# Designing a minibinder for a MarR family regulator

The target is a MarR family winged helix-turn-helix transcriptional regulator from Actinomycetes.

Target sequence: MSARHPVEVDRLASDLVVEAARLVRLVRRENQLPAWSRMLSLLDEHGSLGVSALAAADRSAQPTVSVAVADLVERGMVAKRTDPSDRRSTVVELTEAGRRELAELRRLNGAMVAARLRRAGAPDSAALRTAVDVLRAALADAPADGVQTSDNPNADDTGRRPVSDE

Starting binder sequence: SDEMYDLAIKFALIMRRKVGVTAETLMKFLDRFEREPDGTEETIFRELRAVLEESGLFRGVSEEEIRRELREAREEFERELA

Computed backbone of the complex, before any changes:
Amino acid sequence: MSARHPVEVDRLASDLVVEAARLVRLVRRENQLPAWSRMLSLLDEHGSLGVSALAAADRSAQPTVSVAVADLVERGMVAKRTDPSDRRSTVVELTEAGRRELAELRRLNGAMVAARLRRAGAPDSAALRTAVDVLRAALADAPADGVQTSDNPNADDTGRRPVSDE
Amino acid sequence: SDEMYDLAIKFALIMRRKVGVTAETLMKFLDRFEREPDGTEETIFRELRAVLEESGLFRGVSEEEIRRELREAREEFERELA
């Protein structure tokens, strides 16, 4: 058995996946927000969604999502419009203010992670750049956003997992 | 200082979670606080209060609640440094 040595690379790549998933969960927990903040990310990824599709993507009950959407409309973060393909349904999409809030959330998440790195005796910016480059290389040619594995952004299981913020 | 800025970030995340302050508002606060050369806990409180007042959000948030959350954030921050 010739060992050699892709074993170390394979192990490090496995560690990378584990730690990336843990980082995303930490960011979501620390920035734990009303359900509406997750909905901004889902709408950014998918464009517009009906309320039932948004509830499925968020894994929340539809009445809970309907309340959250009403709150986001009141705050000016999303807009509703009638679904052209089903006049009894509404479609939800980000406003300009909603896109700004999402951009600032990404800045806040970055600030939080940077603070944790400083406390850990952090790697310098070159090390961070290398980590970002490694992640980008691993994701090259991957389908973006979950939209591409099937023809329907209402699919079920994916898109909000989160690698979306840096 | 880096330590006070990092405390301000921890505090901002707590306020976002407990009060629902927008990320836009909190980044405005952090951008202002970053410009303070000798920031203290009172600087953190003062700058956040100012941003909340400018944003129209202050009336929904008690000063006592803000100070309590800042104290909790500081205690947690200090335990992590030890």

All structures and binding effects described here are inferred by computation rather than observed.

## Round 1: E24A

Is E24A predicted to bind more strongly than the parent sequence (the best design so far)?

Prediction: No; binding is about the same.

The binder's Glu24, in helix 2, forms a salt bridge with the target's Arg100 but also lies near the like-charged Glu101. Alanine removes both interactions, keeping the backbone hydrogen bond to Glu101 and the packing against Glu104. The lost attraction and repulsion may roughly cancel.

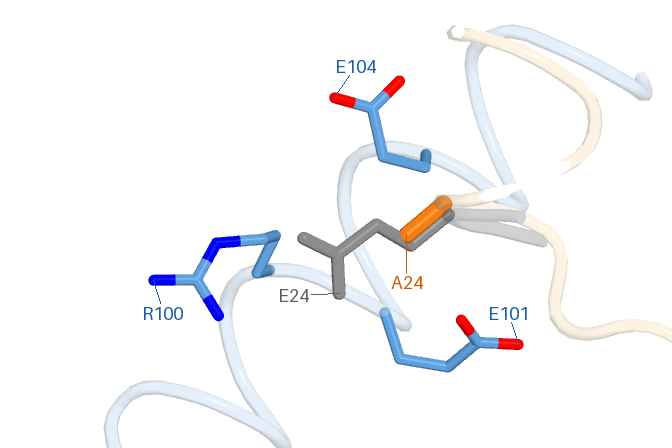
E24A beside target Arg100, Glu101 and Glu104, with the old side chain gray, the new one orange and target residues blue. Here and below, any dashes link polar atoms that lie close in one sampled model; some don't hold up in repeat predictions, and the text doesn't count them.

## Round 2: T22S+T25V

Is T22S+T25V favourable or unfavourable for predicted binding?

Prediction: Neither; it looks neutral.

In the binder's loop, Thr22 rests against target Glu101, which the smaller serine only grazes. Position 25, in helix 2, makes no lasting contact as threonine or valine. Binder Leu81 also loses contact with target Arg119, at little apparent cost.

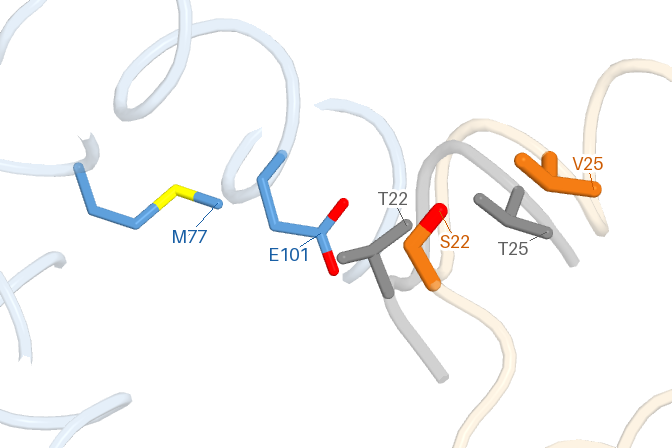
T22S+T25V with target Met77 and Glu101.

## Round 3: I9Y

Would one anticipate the I9Y variant to bind less well than the parent sequence?

Prediction: Yes, much weaker binding is anticipated.

Ile9, in the binder's helix 1, sits against the target's nonpolar Ala111 and Met112. With tyrosine, the binder cannot be placed reliably on the target. The large ring probably does not fit between the helices.

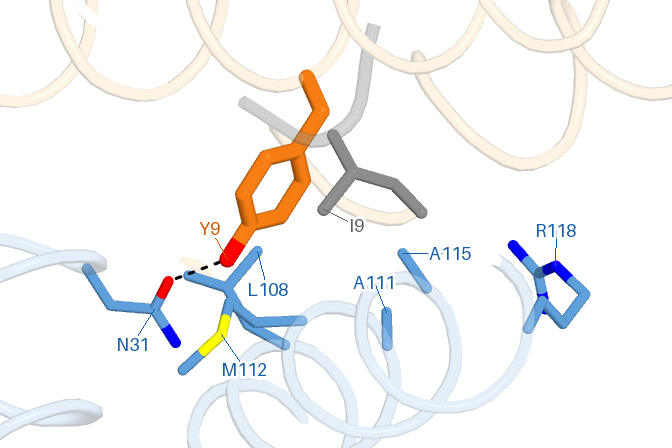
I9Y among target residues including Leu108, Ala111, Met112 and Ala115.

## Round 4: E24W+F77D

In the computational model, does E24W+F77D tighten or loosen the complex?

Prediction: It loosens the complex greatly.

Binder Trp24 gives up the salt bridge to target Arg100 and lies against Arg100 and Glu104. In helix 4, Phe77 only brushes target Arg119, whereas Asp77 forms a salt bridge with it; binder Glu80, however, loses its own. Tryptophan's bulk or the loss of phenylalanine's hydrophobic ring could be responsible.

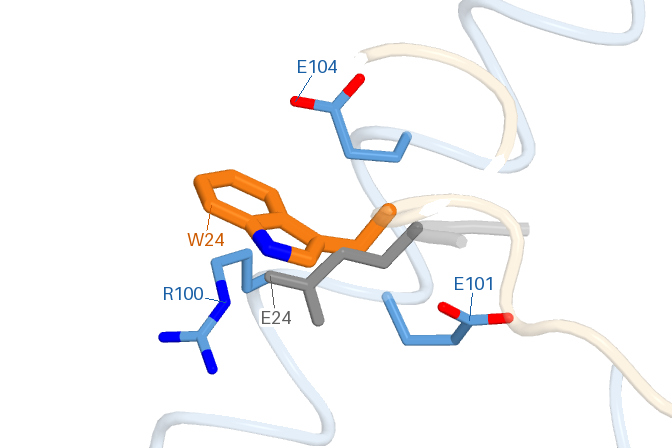
E24W with target Arg100, Glu101 and Glu104.

## Round 5: I9V

Does I9V bring about stronger predicted binding than the parent sequence?

Prediction: No; binding roughly matches it.

Valine is one carbon smaller than isoleucine and still reaches target Ala111 and Met112. This spot seems to accept either branched hydrophobic side chain, though not tyrosine.

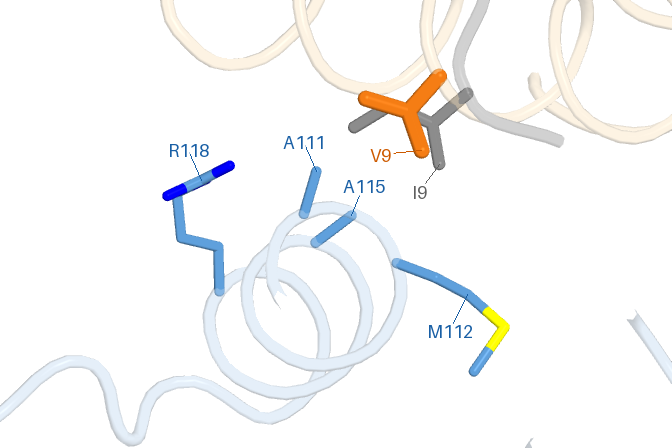
I9V with target Ala111, Met112, Ala115 and Arg118.

## Round 6: Y5D+R16M

Should Y5D+R16M count as favourable or unfavourable for modelled binding?

Prediction: Strongly unfavourable.

Both mutations lie in helix 1. Position 5 hardly meets target Arg118, before or after. Binder Arg16 hydrogen-bonds to target Asn31 and forms a salt bridge with Glu101; methionine replaces these with packing against Asn31, Leu105 and Leu108. Binder Glu80 also comes near the like-charged target Glu30. Losing arginine's polar bonds is a plausible cause, but Y5D may contribute.

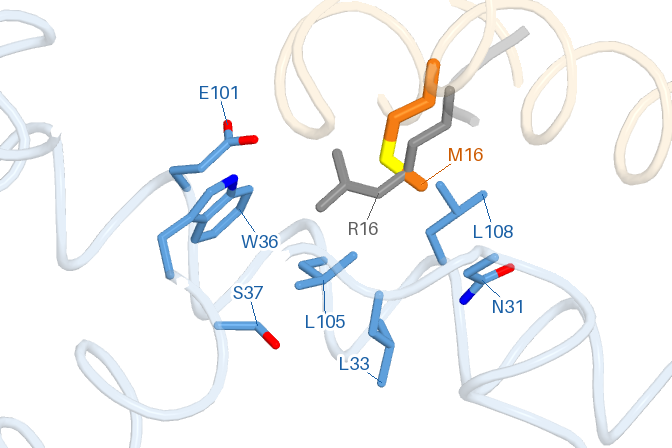
R16M among target residues including Asn31, Glu101, Leu105 and Leu108.

## Round 7: F77Y

Would one expect F77Y to bind less well than the parent sequence?

Prediction: No, comparable binding is expected.

Binder Tyr77 keeps the aromatic ring, adds a hydroxyl and settles against target Arg119, which phenylalanine only skims. The extra contact apparently adds little.

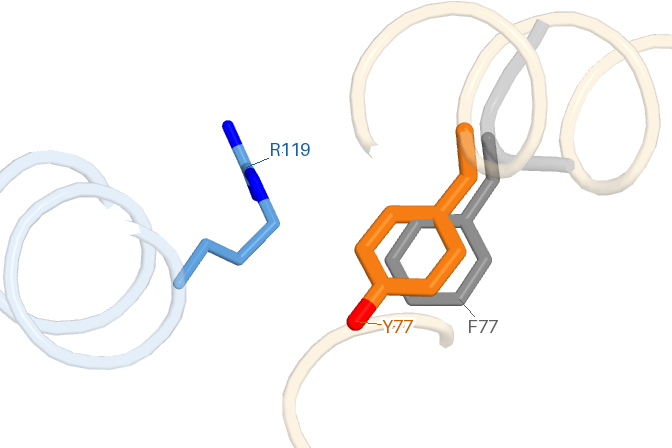
F77Y beside target Arg119.

## Round 8: T22S

Does T22S tighten or loosen the modelled complex?

Prediction: Neither; it holds about as tightly.

As in round 2, serine has only a glancing contact with target Glu101. Binder Ile9 also loses its contact with target Met112. Threonine's methyl group appears dispensable in this loop.

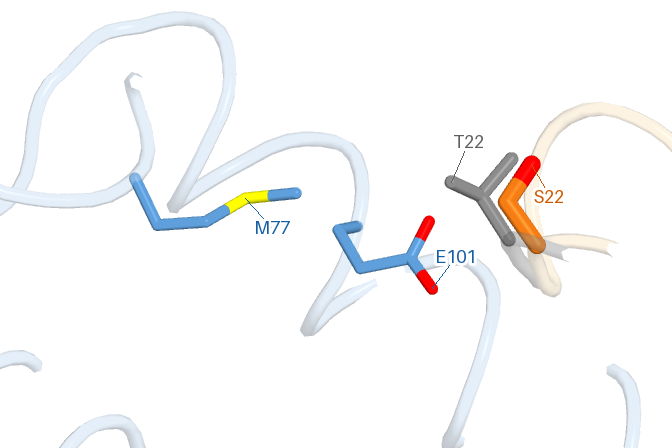
T22S with target Met77 and Glu101.

## Round 9: I9V+E24V

Is I9V+E24V predicted to bind more strongly than the parent sequence?

Prediction: Yes, stronger binding results.

Binder Val9 retains the contacts with target Ala111 and Met112. Val24 sheds both the Arg100 salt bridge and the Glu101 repulsion, keeps the backbone hydrogen bond, and nestles against target Arg100, Glu101 and Glu104. Valine may cover the nonpolar stems of these charged side chains better than alanine does. Since I9V alone looks neutral, E24V is the likelier source of the gain, although it is never tested alone. Both mutations join the parent sequence.

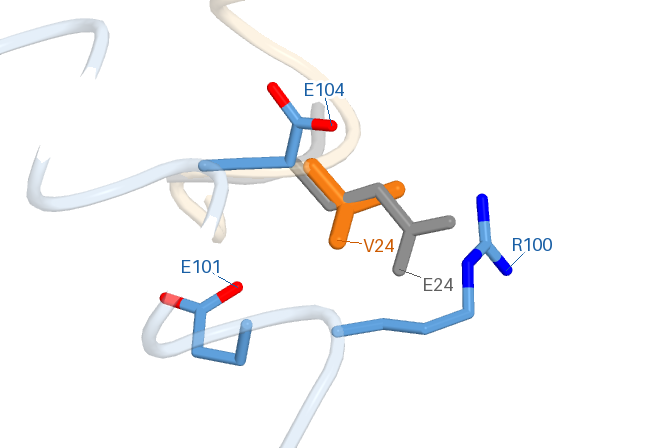
E24V with target Arg100, Glu101 and Glu104.

## Round 10: L13T+R16A

Is L13T+R16A favourable or unfavourable for predicted binding?

Prediction: Very unfavourable.

In helix 1, binder Leu13 lies against target Asn31, Leu108 and Met112; threonine reaches only Met112. Ala16 loses arginine's hydrogen bonds to target Asn31 and Ser37 and its salt bridge with Glu101. Binder Asp2 and Val24 lose packing against Arg118 and Glu101, respectively, while binder Arg17 gains a salt bridge with Glu30. Shortening both central side chains probably hollows out the interface, though their shares cannot be separated.

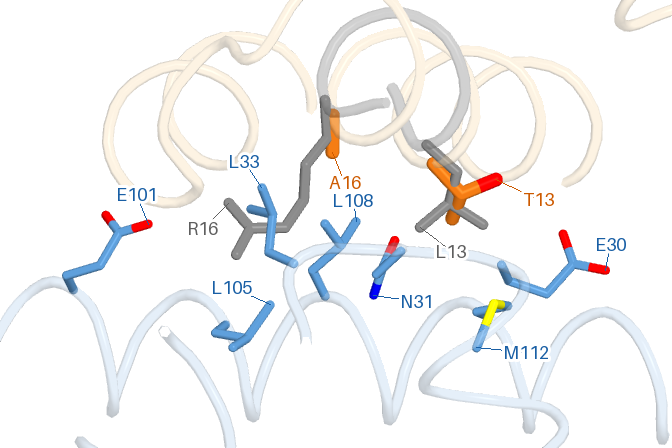
L13T+R16A among target residues including Asn31, Glu101, Leu108 and Met112.

## Round 11: D6I+D31Q

Would one anticipate D6I+D31Q to bind less well than the parent sequence?

Prediction: Yes, weaker binding is anticipated.

Binder Asp6 (helix 1) and Asp31 (helix 2) form salt bridges with target Arg118 and Arg107, respectively. Both bridges disappear: Ile6 leans on Ala115 and Arg119, and Gln31 scarcely reaches Arg107. Binder Tyr5 now meets Arg118, but Leu13 loses contact with Asn31 and Arg16 loses its Glu101 salt bridge. This arginine-rich surface seems to prefer acidic partners, though neither mutation is isolated.

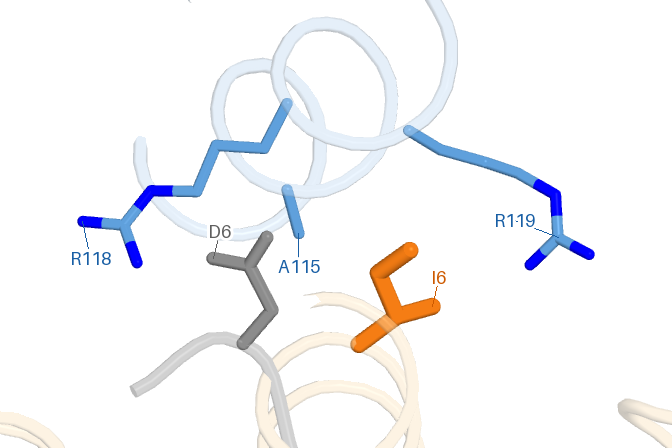
D6I with target Ala115, Arg118 and Arg119.

## Round 12: A23E

In the computational model, does A23E tighten or loosen the complex?

Prediction: It loosens the complex sharply.

Binder Ala23, at the start of helix 2, tucks against target Glu104 and Leu105 while its backbone hydrogen-bonds to Glu101. With glutamate, no dependable arrangement of the complex emerges. The longer, acidic side chain probably faces both crowding and repulsion from the target's glutamates.

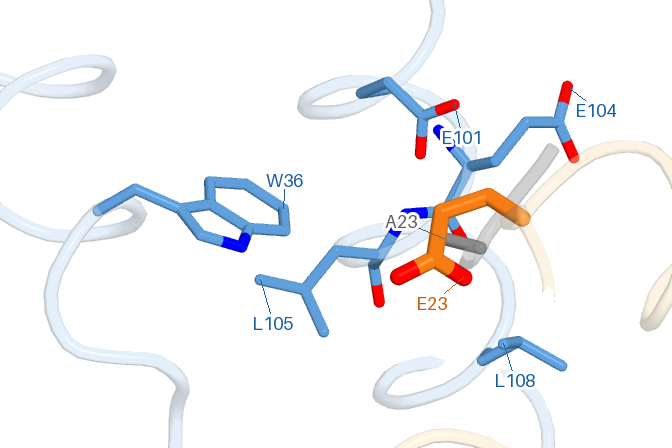
A23E among target residues including Glu101, Glu104 and Leu105.

## Round 13: A12K+A23V

Does A12K+A23V bring about stronger predicted binding than the parent sequence?

Prediction: No, binding weakens severely.

Binder Ala12, in helix 1, is only just in reach of target Leu108, while Ala23 fits closely against Glu104 and Leu105. With both enlarged, the binder's placement is again uncertain. Crowding at position 23 would agree with round 12, but the long, charged Lys12 could also be responsible.

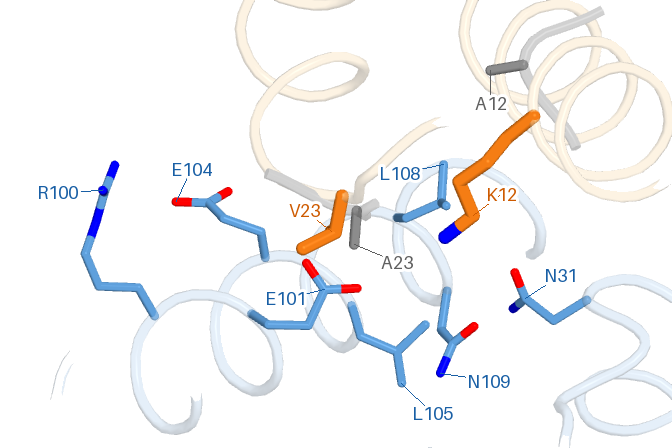
A12K+A23V laid onto the parent sequence's pose, with target residues including Glu101, Glu104, Leu105 and Leu108.

## Round 14: V24F

Is V24F favourable or unfavourable for modelled binding?

Prediction: Unfavourable.

Binder Phe24 keeps the backbone hydrogen bond to target Glu101 and rests on Arg100 and Glu104, but loses valine's packing against Glu101. Tryptophan makes the same contacts in round 4, suggesting that large rings fit here less well than compact valine.

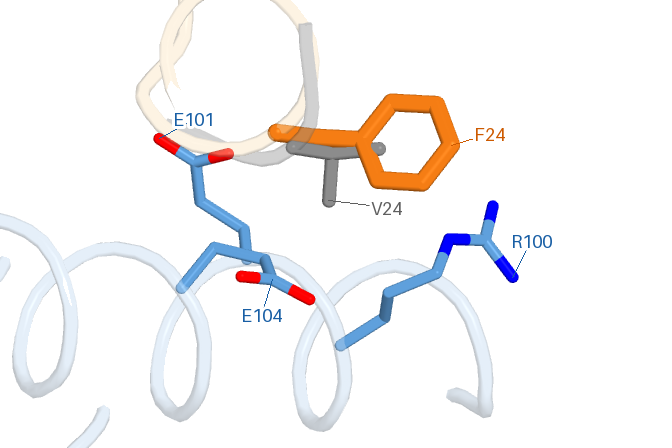
V24F with target Arg100, Glu101 and Glu104.

## Round 15: V19H

Would one expect V19H to bind less well than the parent sequence?

Prediction: No; one would expect better binding.

Position 19, in the binder's helix 1, has no persistent target contact as valine or histidine, so the contacts do not explain the gain. V19H is carried forward.

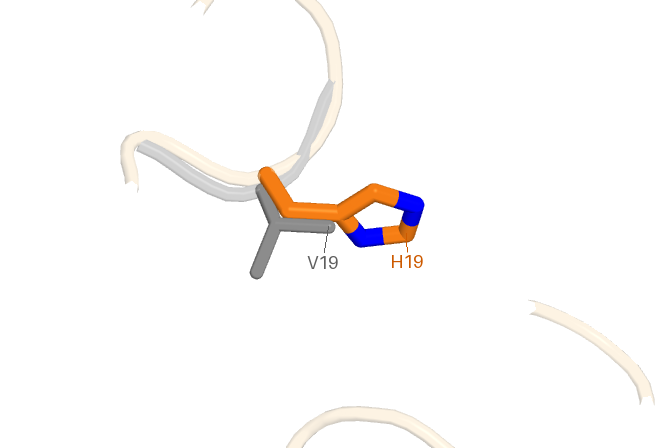
V19H, with no target residue close enough to be drawn.

## What this target wants from a binder

The best design carries I9V+V19H+E24V and is predicted to bind more strongly than the starting one, through a confidently modelled interface.

Final binder sequence: SDEMYDLAVKFALIMRRKHGVTAVTLMKFLDRFEREPDGTEETIFRELRAVLEESGLFRGVSEEEIRRELREAREEFERELA

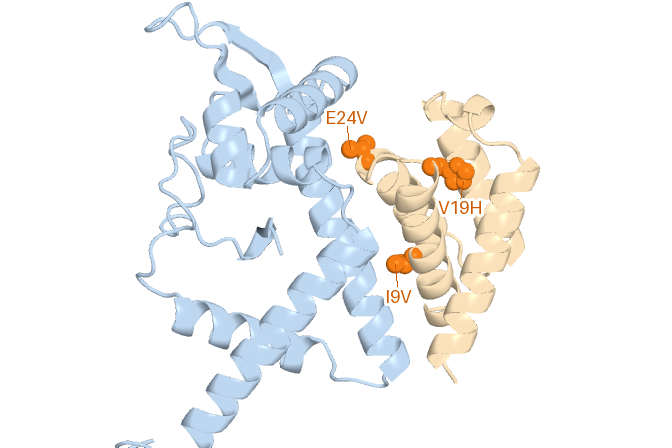
The whole final complex, with the target pale blue, the binder pale orange and side chains that differ from the start as orange spheres.

The predictions favour a closely fitted hydrophobic centre: binder valine or isoleucine at position 9 against target Ala111 and Met112, Leu13 and Met27 against Leu108, and a small alanine at 23 against Glu104 and Leu105. Compact, uncharged valine suits position 24. Histidine is favoured at 19, for reasons that remain unclear.

Around this centre, the predictions favour keeping complementary charges: binder Arg16 reaching target Asn31 and Glu101, Asp6 facing Arg118, and Asp31 facing Arg107. The evidence for these and for Leu13 comes from paired mutations. Binder Arg17 also pairs with target Glu30, and Glu80 with Arg116 and Arg119, but these two, like Met27, are untested.

Conservative changes at binder positions 22 and 77 look neutral. The predictions argue against aromatic rings at 9 and 24, enlarging Ala23, and trading the salt bridges at 6, 16 and 31 for uncharged side chains.